Designing a minibinder against an actinomycete ester cyclase

An aspartate stands out in the site considered here, a charged residue on a β-strand among largely hydrophobic neighbours. It belongs to the target, an ester cyclase from Actinomycetes, or possibly one domain of that protein. The binder is an 88-residue miniprotein. All the structures and binding outcomes below come from computer prediction, not from experiment.

Target sequence: MPDASITIEDSVEQGDTIWVRLRVQGTATGPFFGPPSGRRIDITLIDIARVVDGRIAEHWGVPDRFAILAQTGVLDHPNTSTE

Starting binder sequence: GVIFRLIIEIPRGGRRTVITVTVTMPRYLVEEEEEEEEDEEEVEEEIDFRLGGARVRIRMRIPRSAASPRVLILLILAAISLAYLALQ

This is the structural model for those sequences.
Amino acid sequence: MPDASITIEDSVEQGDTIWVRLRVQGTATGPFFGPPSGRRIDITLIDIARVVDGRIAEHWGVPDRFAILAQTGVLDHPNTSTE
Amino acid sequence: GVIFRLIIEIPRGGRRTVITVTVTMPRYLVEEEEEEEEDEEEVEEEIDFRLGGARVRIRMRIPRSAASPRVLILLILAAISLAYLALQ
């Protein structure tokens, strides 16, 4: 059972749009953060939503994908695929 | 900060991924609905939607004093973002 921790670091509203800076922490055991590596993940995610009539009408998410790759070790092991 | 717990369910090829999420929010983002608390403990919210081609279910139990529209939107956004990562 994966455990995830999200910290809402800040939030800004402009018009009908809300911007949120999230800190996402967890262990890379799948199904997310790529193949299960057992490594800890601590990244930033920017989430943007347009709210209409109390509902989220549009959503844009921008995860720090480079940090994910770096923290899971994908970038550090050029021969990781030497099966 | 103020702590909320959410459950995200994502069906995948005969399996169901269940993610238990702890969301921590700075107190200044939680509207001050203090003393408006009732003995009713929690409000249950459940949202079903599709993200890409997958079905996603978010369930949460939130103290009534903290269940403002702003807080609910923030929690839903956090859950959607995590579900999005899970579907990558």

In the starting model, the binder's second strand pairs with the target strand running from Ala4 to Ile8, and the binder's helix lies across the target's sheet, over that aspartate, Asp47. Every replacement is made in the binder. Each variant is compared with the template, the best design up to that point, which is initially the starting binder.

What happens with glycine in place of Pro26, asparagine in place of Arg70 and methionine in place of Leu74?

Result: The calculation strongly disfavors this variant and cannot place it reliably on the target. In the template, loop residue Pro26 rests against target Ile8. On the helix, Arg70 forms a salt bridge with target Glu13, and Leu74 contacts target Ile8, Ile18 and Val20. A looser loop, a lost charge or a poorer hydrophobic fit could each contribute.

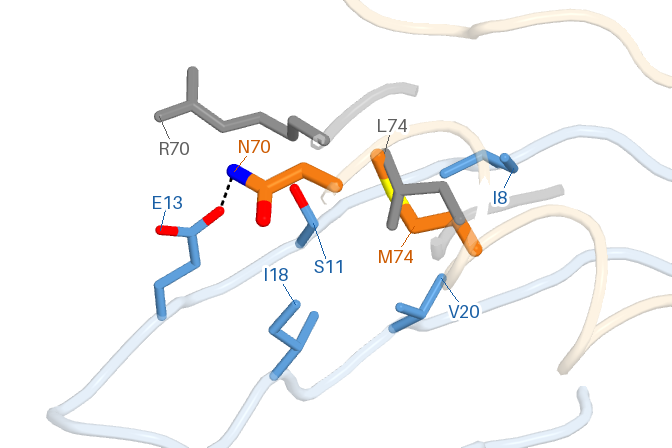
Methionine in place of Leu74 and asparagine in place of Arg70 near target Ile8, Glu13, Ile18 and Val20, with old side chains gray, new ones orange and target residues blue. Only one of the repeated predictions is pictured each time, with dashes for its possible hydrogen bonds; the text counts only contacts that most of the models share.

How does the helix fare with tryptophan in place of Leu77?

Result: Predicted affinity is much lower. Leu77 lies against target Asp47, Ala49 and Ile56. Tryptophan keeps these partners, reaches target Ile18, Trp19, Val20 and Ile48, and hydrogen-bonds to Asp47. However, binder Leu74, Ile76 and Ser81 lose their contacts with target Ile18, Ile56 and Leu45, respectively. The large ring probably gains its contacts by disturbing how the rest of the helix sits.

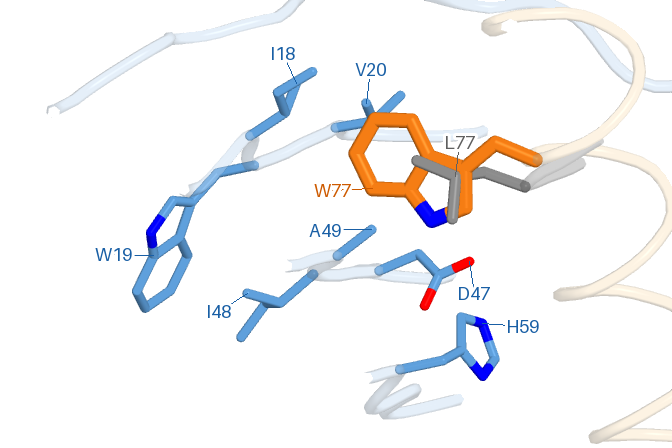
Tryptophan in place of Leu77, with target Ile18, Trp19, Val20, Asp47 and Ala49.

What is the effect of valine in place of Thr20, on the pairing strand?

Result: The replacement is predicted to be tolerated, with no real gain, so the template stands. Valine keeps the backbone hydrogen bond to target Ala4 and adds backbone bonding to target Pro2. Strand pairing uses main-chain atoms, which may explain why the threonine hydroxyl is dispensable.

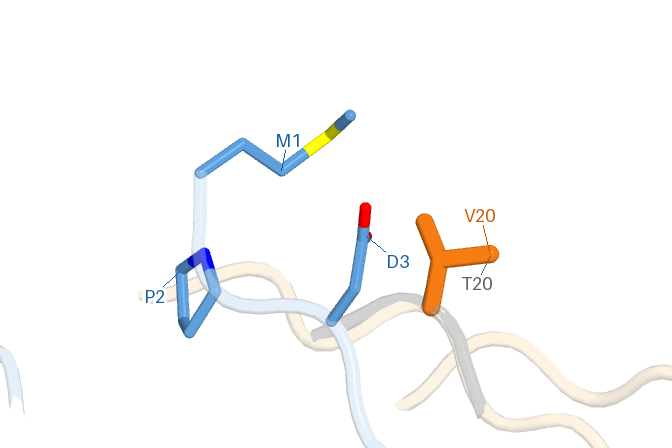
Valine in place of Thr20, beside target Met1, Pro2 and Asp3.

Further along that strand, what follows from tyrosine in place of Val23?

Result: It is predicted to be severely damaging, and no dependable bound arrangement emerges. Val23 nestles against target Ile6 and Ile8. A compact, branched side chain suits such a spot, whereas a long aromatic ring with a polar tip may not fit.

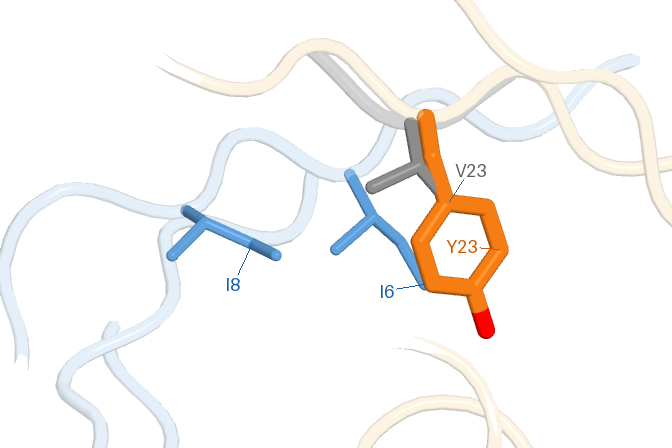
Tyrosine in place of Val23, with target Ile6 and Ile8.

What does glycine in place of Ser81 do to the helix contact?

Result: Predicted affinity is about the same, and the replacement is not kept. Ser81 touches target Leu45 and hydrogen-bonds to target Asp47. Glycine bonds to Asp47 through its backbone instead, while both it and binder Leu85 are left without contact to Leu45. The gain and the losses may roughly cancel.

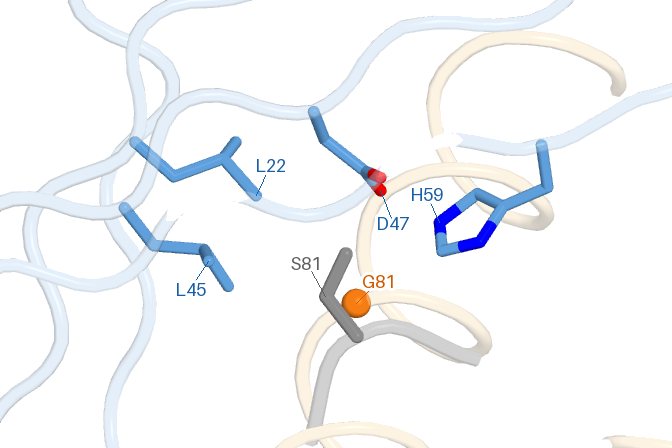
Glycine in place of Ser81, with target Leu22, Leu45, Asp47 and His59.

How does a variant with serine in place of Arg12, glycine in place of Thr20 and serine in place of Ala86 compare?

Result: The calculation has no clear preference, and the template stays. Ser12, on the first strand, gives up arginine's faint contact with target Pro31. Gly20 retains the backbone bond to target Ala4. At the helix end, Ser86 only grazes target Phe32, which alanine contacted more firmly, and binder Leu85 loses target Phe33. These loop contacts appear to allow some leeway.

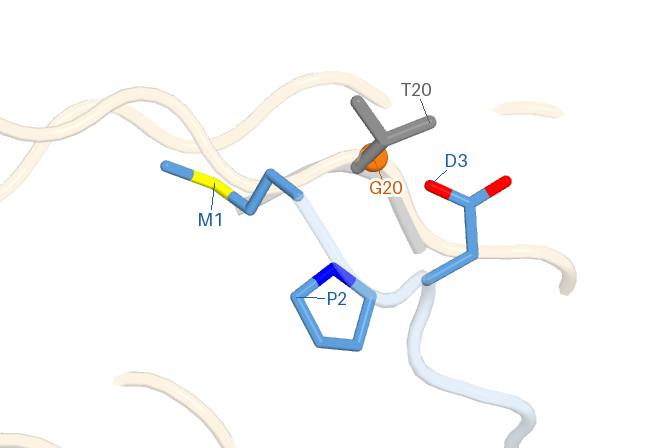
Glycine in place of Thr20, beside target Met1, Pro2 and Asp3.

What about lysine in place of Thr17, on the pairing strand?

Result: This variant is favored by the calculation and becomes the template. Threonine hardly reaches target Pro31, whereas lysine's long hydrocarbon stem can lie against the proline ring. Binder Thr20 also gains hydrogen bonds with target Asp3, although binder Val21 loses target Ala4. The benefit may come from the new contact, a small adjustment of the strand, or both.

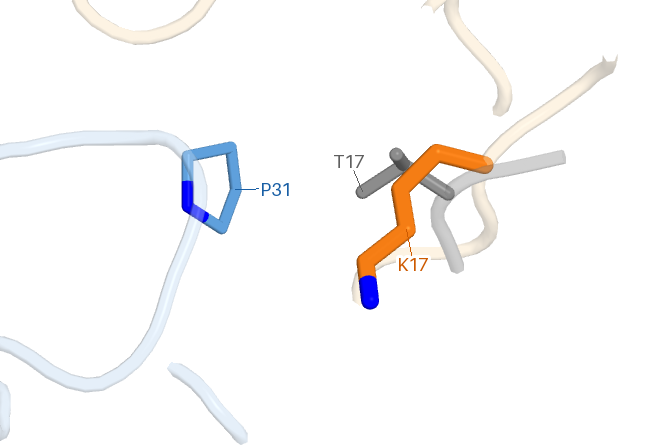
Lysine in place of Thr17, next to target Pro31.

What happens on the helix with lysine in place of Leu82?

Result: Predicted affinity is far lower. Leu82 sits among target Ala4, Ile6 and Phe32, and lysine keeps only Ala4. Binder Thr20 also loses part of its bonding to target Asp3. Placing a charge in this hydrophobic pocket is probably costly, since it has no evident partner to make up for lost water.

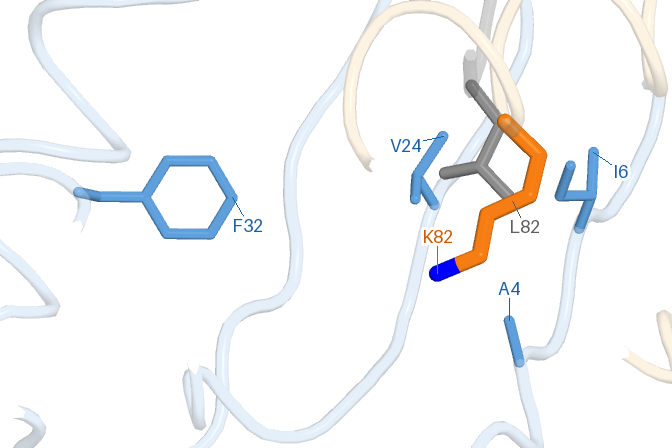
Lysine in place of Leu82, with target Ala4, Ile6, Val24 and Phe32.

With Lys17 now present, how does glycine in place of Ser81 fare?

Result: Here it is predicted to be advantageous, and it joins Lys17 in the template. Again a backbone bond to target Asp47 replaces serine's interactions. This time binder Phe49 gains contact with target Ile56, binder Leu77 with target Val20, and binder Ala78 with target Leu22. Removing the side chain may let the helix settle closer. The contacts do not explain why this happens only now, but the outcome evidently can depend on the background.

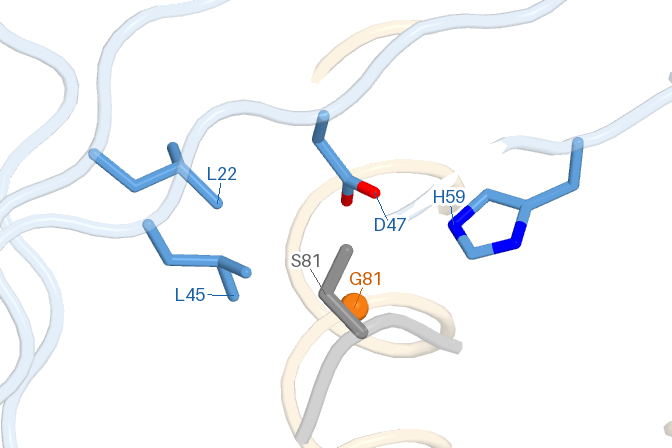
Glycine in place of Ser81 in the Lys17 template, with target Leu22, Leu45, Asp47 and His59.

On the binder's third strand, what does tryptophan in place of Phe49 do?

Result: Predicted affinity is essentially unchanged, so Phe49 stays. Tryptophan retains the contact with target Ile56 and extends to target Ala57. There seems to be room for a larger ring, but little reward for size alone.

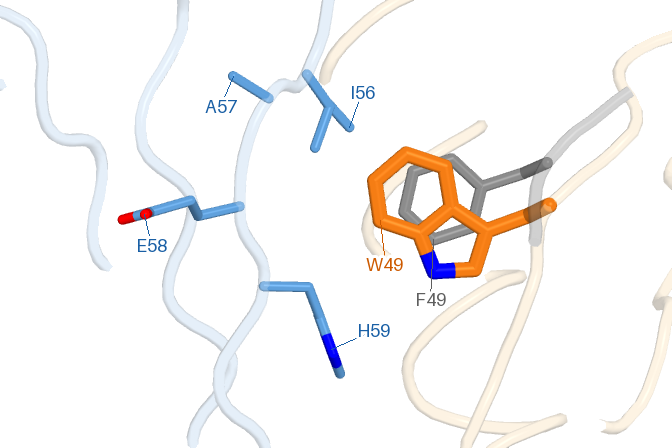
Tryptophan in place of Phe49, with target Ile56, Ala57, Glu58 and His59.

What is the effect of aspartate in place of Leu85, near the helix end?

Result: The calculation disfavors it. Leucine contacts target Phe33 and Pro63, whereas aspartate hydrogen-bonds to the Phe33 backbone and forms a salt bridge with target Arg65. Binder Ile10 and Ile19 pick up contacts, but binder Phe49, Leu74 and Leu82 lose target Ile56, Ile18 and Ala4, respectively. The polar bonds apparently do not repay the lost hydrophobic packing.

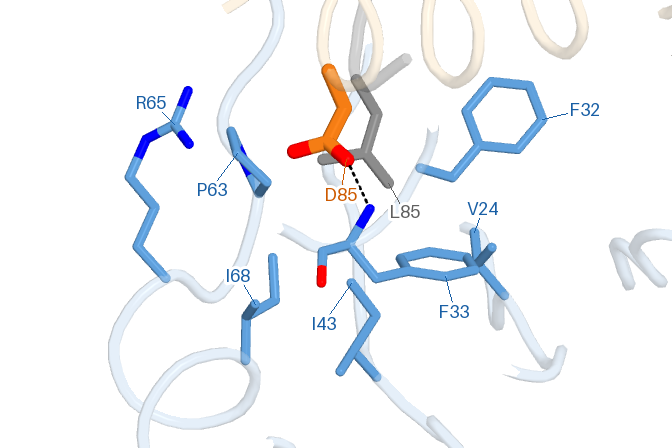
Aspartate in place of Leu85, with target Phe32, Phe33, Pro63 and Arg65.

How does tyrosine in place of Lys17 compare?

Result: It is predicted to be tolerated but no better, and lysine remains. In this template Lys17 only brushes target Pro31, while tyrosine lies against both Pro31 and target Phe32. Binder Leu82 gains target Phe33, but binder Thr20 loses hydrogen bonds to target Asp3, perhaps an even trade. Positive charge does not seem essential at this position.

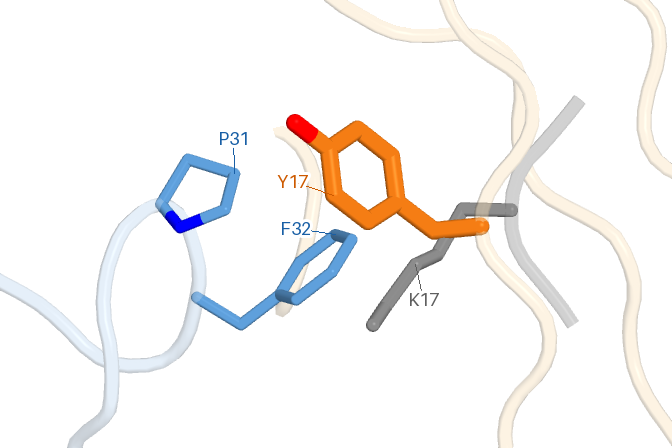
Tyrosine in place of Lys17, with target Pro31 and Phe32.

What follows from glycine in place of Val23, aspartate in place of Tyr84 and glutamate in place of Gln88?

Result: Predicted affinity is lower. Gly23 loses target Ile8 and scarcely meets target Ile6. On the helix, Asp84 makes no lasting contact where tyrosine covered target His59 and Gly61. Terminal Glu88 turns glutamine's hydrogen bond with target Arg65 into a salt bridge. Binder Phe4 gains Ile6 and Ile8, perhaps filling the vacated space, while binder Thr20 loses bonds to target Asp3. Lost packing is a plausible cause, though no single replacement can be blamed.

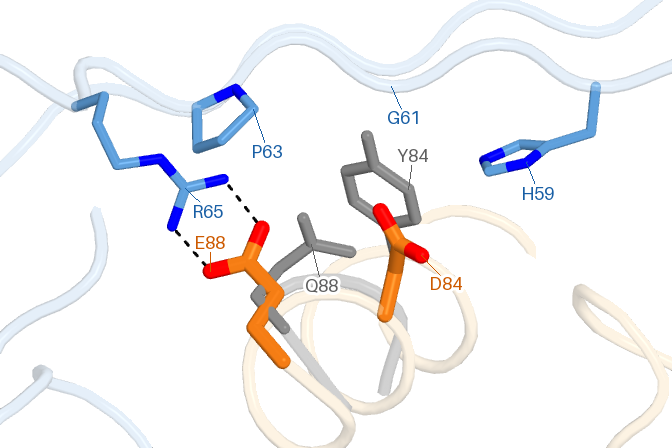
Aspartate in place of Tyr84 and glutamate in place of Gln88, with target His59, Gly61, Pro63 and Arg65.

What about arginine in place of Ala78, valine in place of Ala86 and tyrosine in place of Gln88?

Result: The combination is predicted to be highly damaging, leaving the binder's position uncertain. In the template, helix residue Ala78 fits against target Ile6 and Leu22, Ala86 meets target Phe32, and Gln88 bonds to target Arg65. A long, charged arginine in alanine's hydrophobic niche is a likely culprit, but its effect is not isolated.

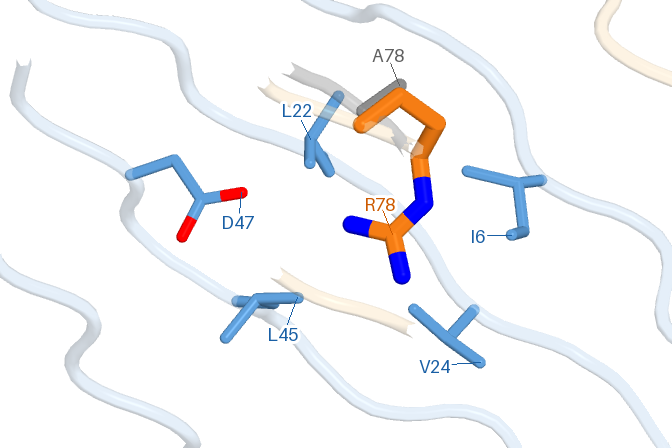
Arginine in place of Ala78, with target Ile6, Leu22, Val24, Leu45 and Asp47.

How does the helix respond to tryptophan in place of Ala78, threonine in place of Gly81 and phenylalanine in place of Tyr84?

Result: This variant is heavily disfavored by the calculation, which settles on no credible complex. Bulk is added where Ala78 meets target Ile6 and Leu22 and where the Gly81 backbone approaches target Asp47. Phe84 merely removes a hydroxyl from the ring that lies over target His59 and Gly61. Crowding beneath the helix is a reasonable inference, though the replacements cannot be judged separately.

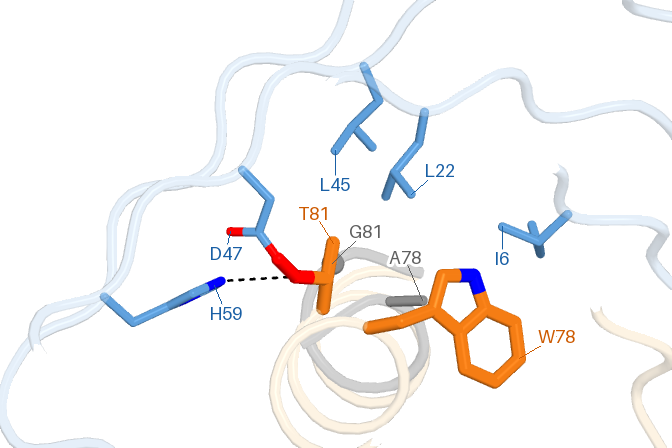
Tryptophan in place of Ala78 and threonine in place of Gly81, with target Ile6, Leu22, Leu45 and Asp47.

What does methionine in place of Thr22 do on the pairing strand?

Result: Predicted affinity hardly moves, and threonine is retained. Both residues touch target Pro2 and form backbone hydrogen bonds with target Ala4 and Ile6. As at binder position 20, the main chain seems to do most of the work.

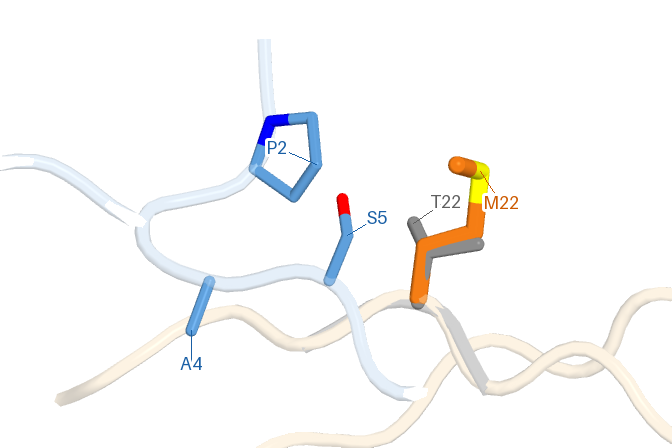
Methionine in place of Thr22, with target Pro2, Ala4 and Ser5.

What happens with tyrosine in place of Phe49, isoleucine in place of Leu77 and leucine in place of Ile80?

Result: Predicted affinity is higher, and all three enter the template. Tyr49 keeps target Ile56, hydrogen-bonds to its backbone and contacts target Arg55. Ile77 adds target Ile18 and Ile56 to leucine's contacts with target Val20, Asp47 and Ala49. Leu80 keeps target His59 and also reaches Ile56. Binder Asp48 gains a backbone bond to Arg55, while binder Leu74 loses Ile18 and binder Tyr84 loses His59. Reshaping with little added bulk probably improves the fit around Ile56, but the credit belongs to the group.

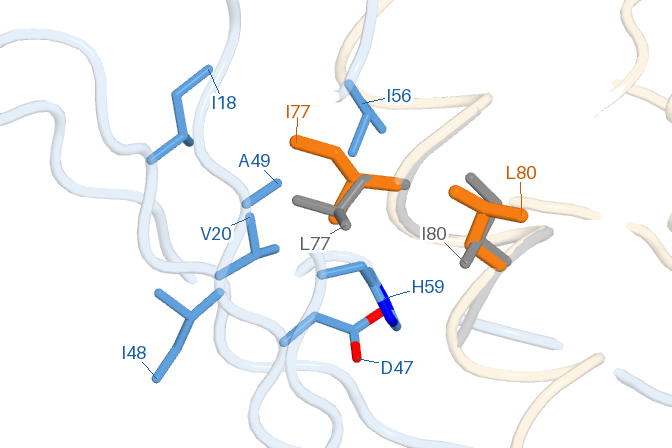
Isoleucine in place of Leu77 and leucine in place of Ile80, with target Ile18, Val20, Asp47, Ala49, Ile56 and His59.

This variant is the best overall, carrying Lys17, Tyr49, Ile77, Leu80 and Gly81. The calculation favors it by a wide margin over the starting binder and models its interface with confidence.

Final binder sequence: GVIFRLIIEIPRGGRRKVITVTVTMPRYLVEEEEEEEEDEEEVEEEIDYRLGGARVRIRMRIPRSAASPRVLILLIIAALGLAYLALQ

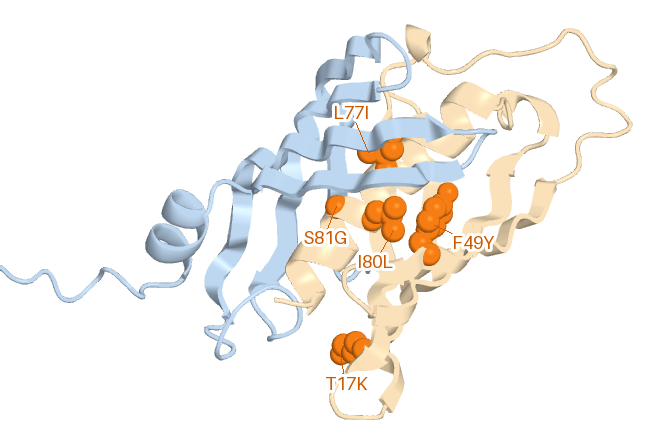
The final complex, with the target pale blue, the binder pale orange and side chains that differ from the start as orange spheres.

For this target, the predictions favor a paired strand beside a closely seated helix. Binder residues 20, 22 and 24 bond through their backbones along target Asp3 to Ile8, and positions 20 and 22 accept other side chains. Valine suits binder position 23, facing target Ile6 and Ile8. Lysine or tyrosine serves at binder position 17, beside target Pro31.

On the helix, the predictions favor medium-sized aliphatic residues at 77 and 80, with an aromatic residue at third-strand position 49, all gathered around target Ile56. They favor leucine at 82 and 85, and small residues where the helix comes closest: alanine at 78 and, in the Lys17 background, glycine at 81 over target Asp47. They argue against large rings at 23 and 77, charges at 82 and 85 and, from combined replacements only, bulk at 78. Added contacts or a new salt bridge bring no predicted benefit in variants that disrupt the surrounding hydrophobic fit.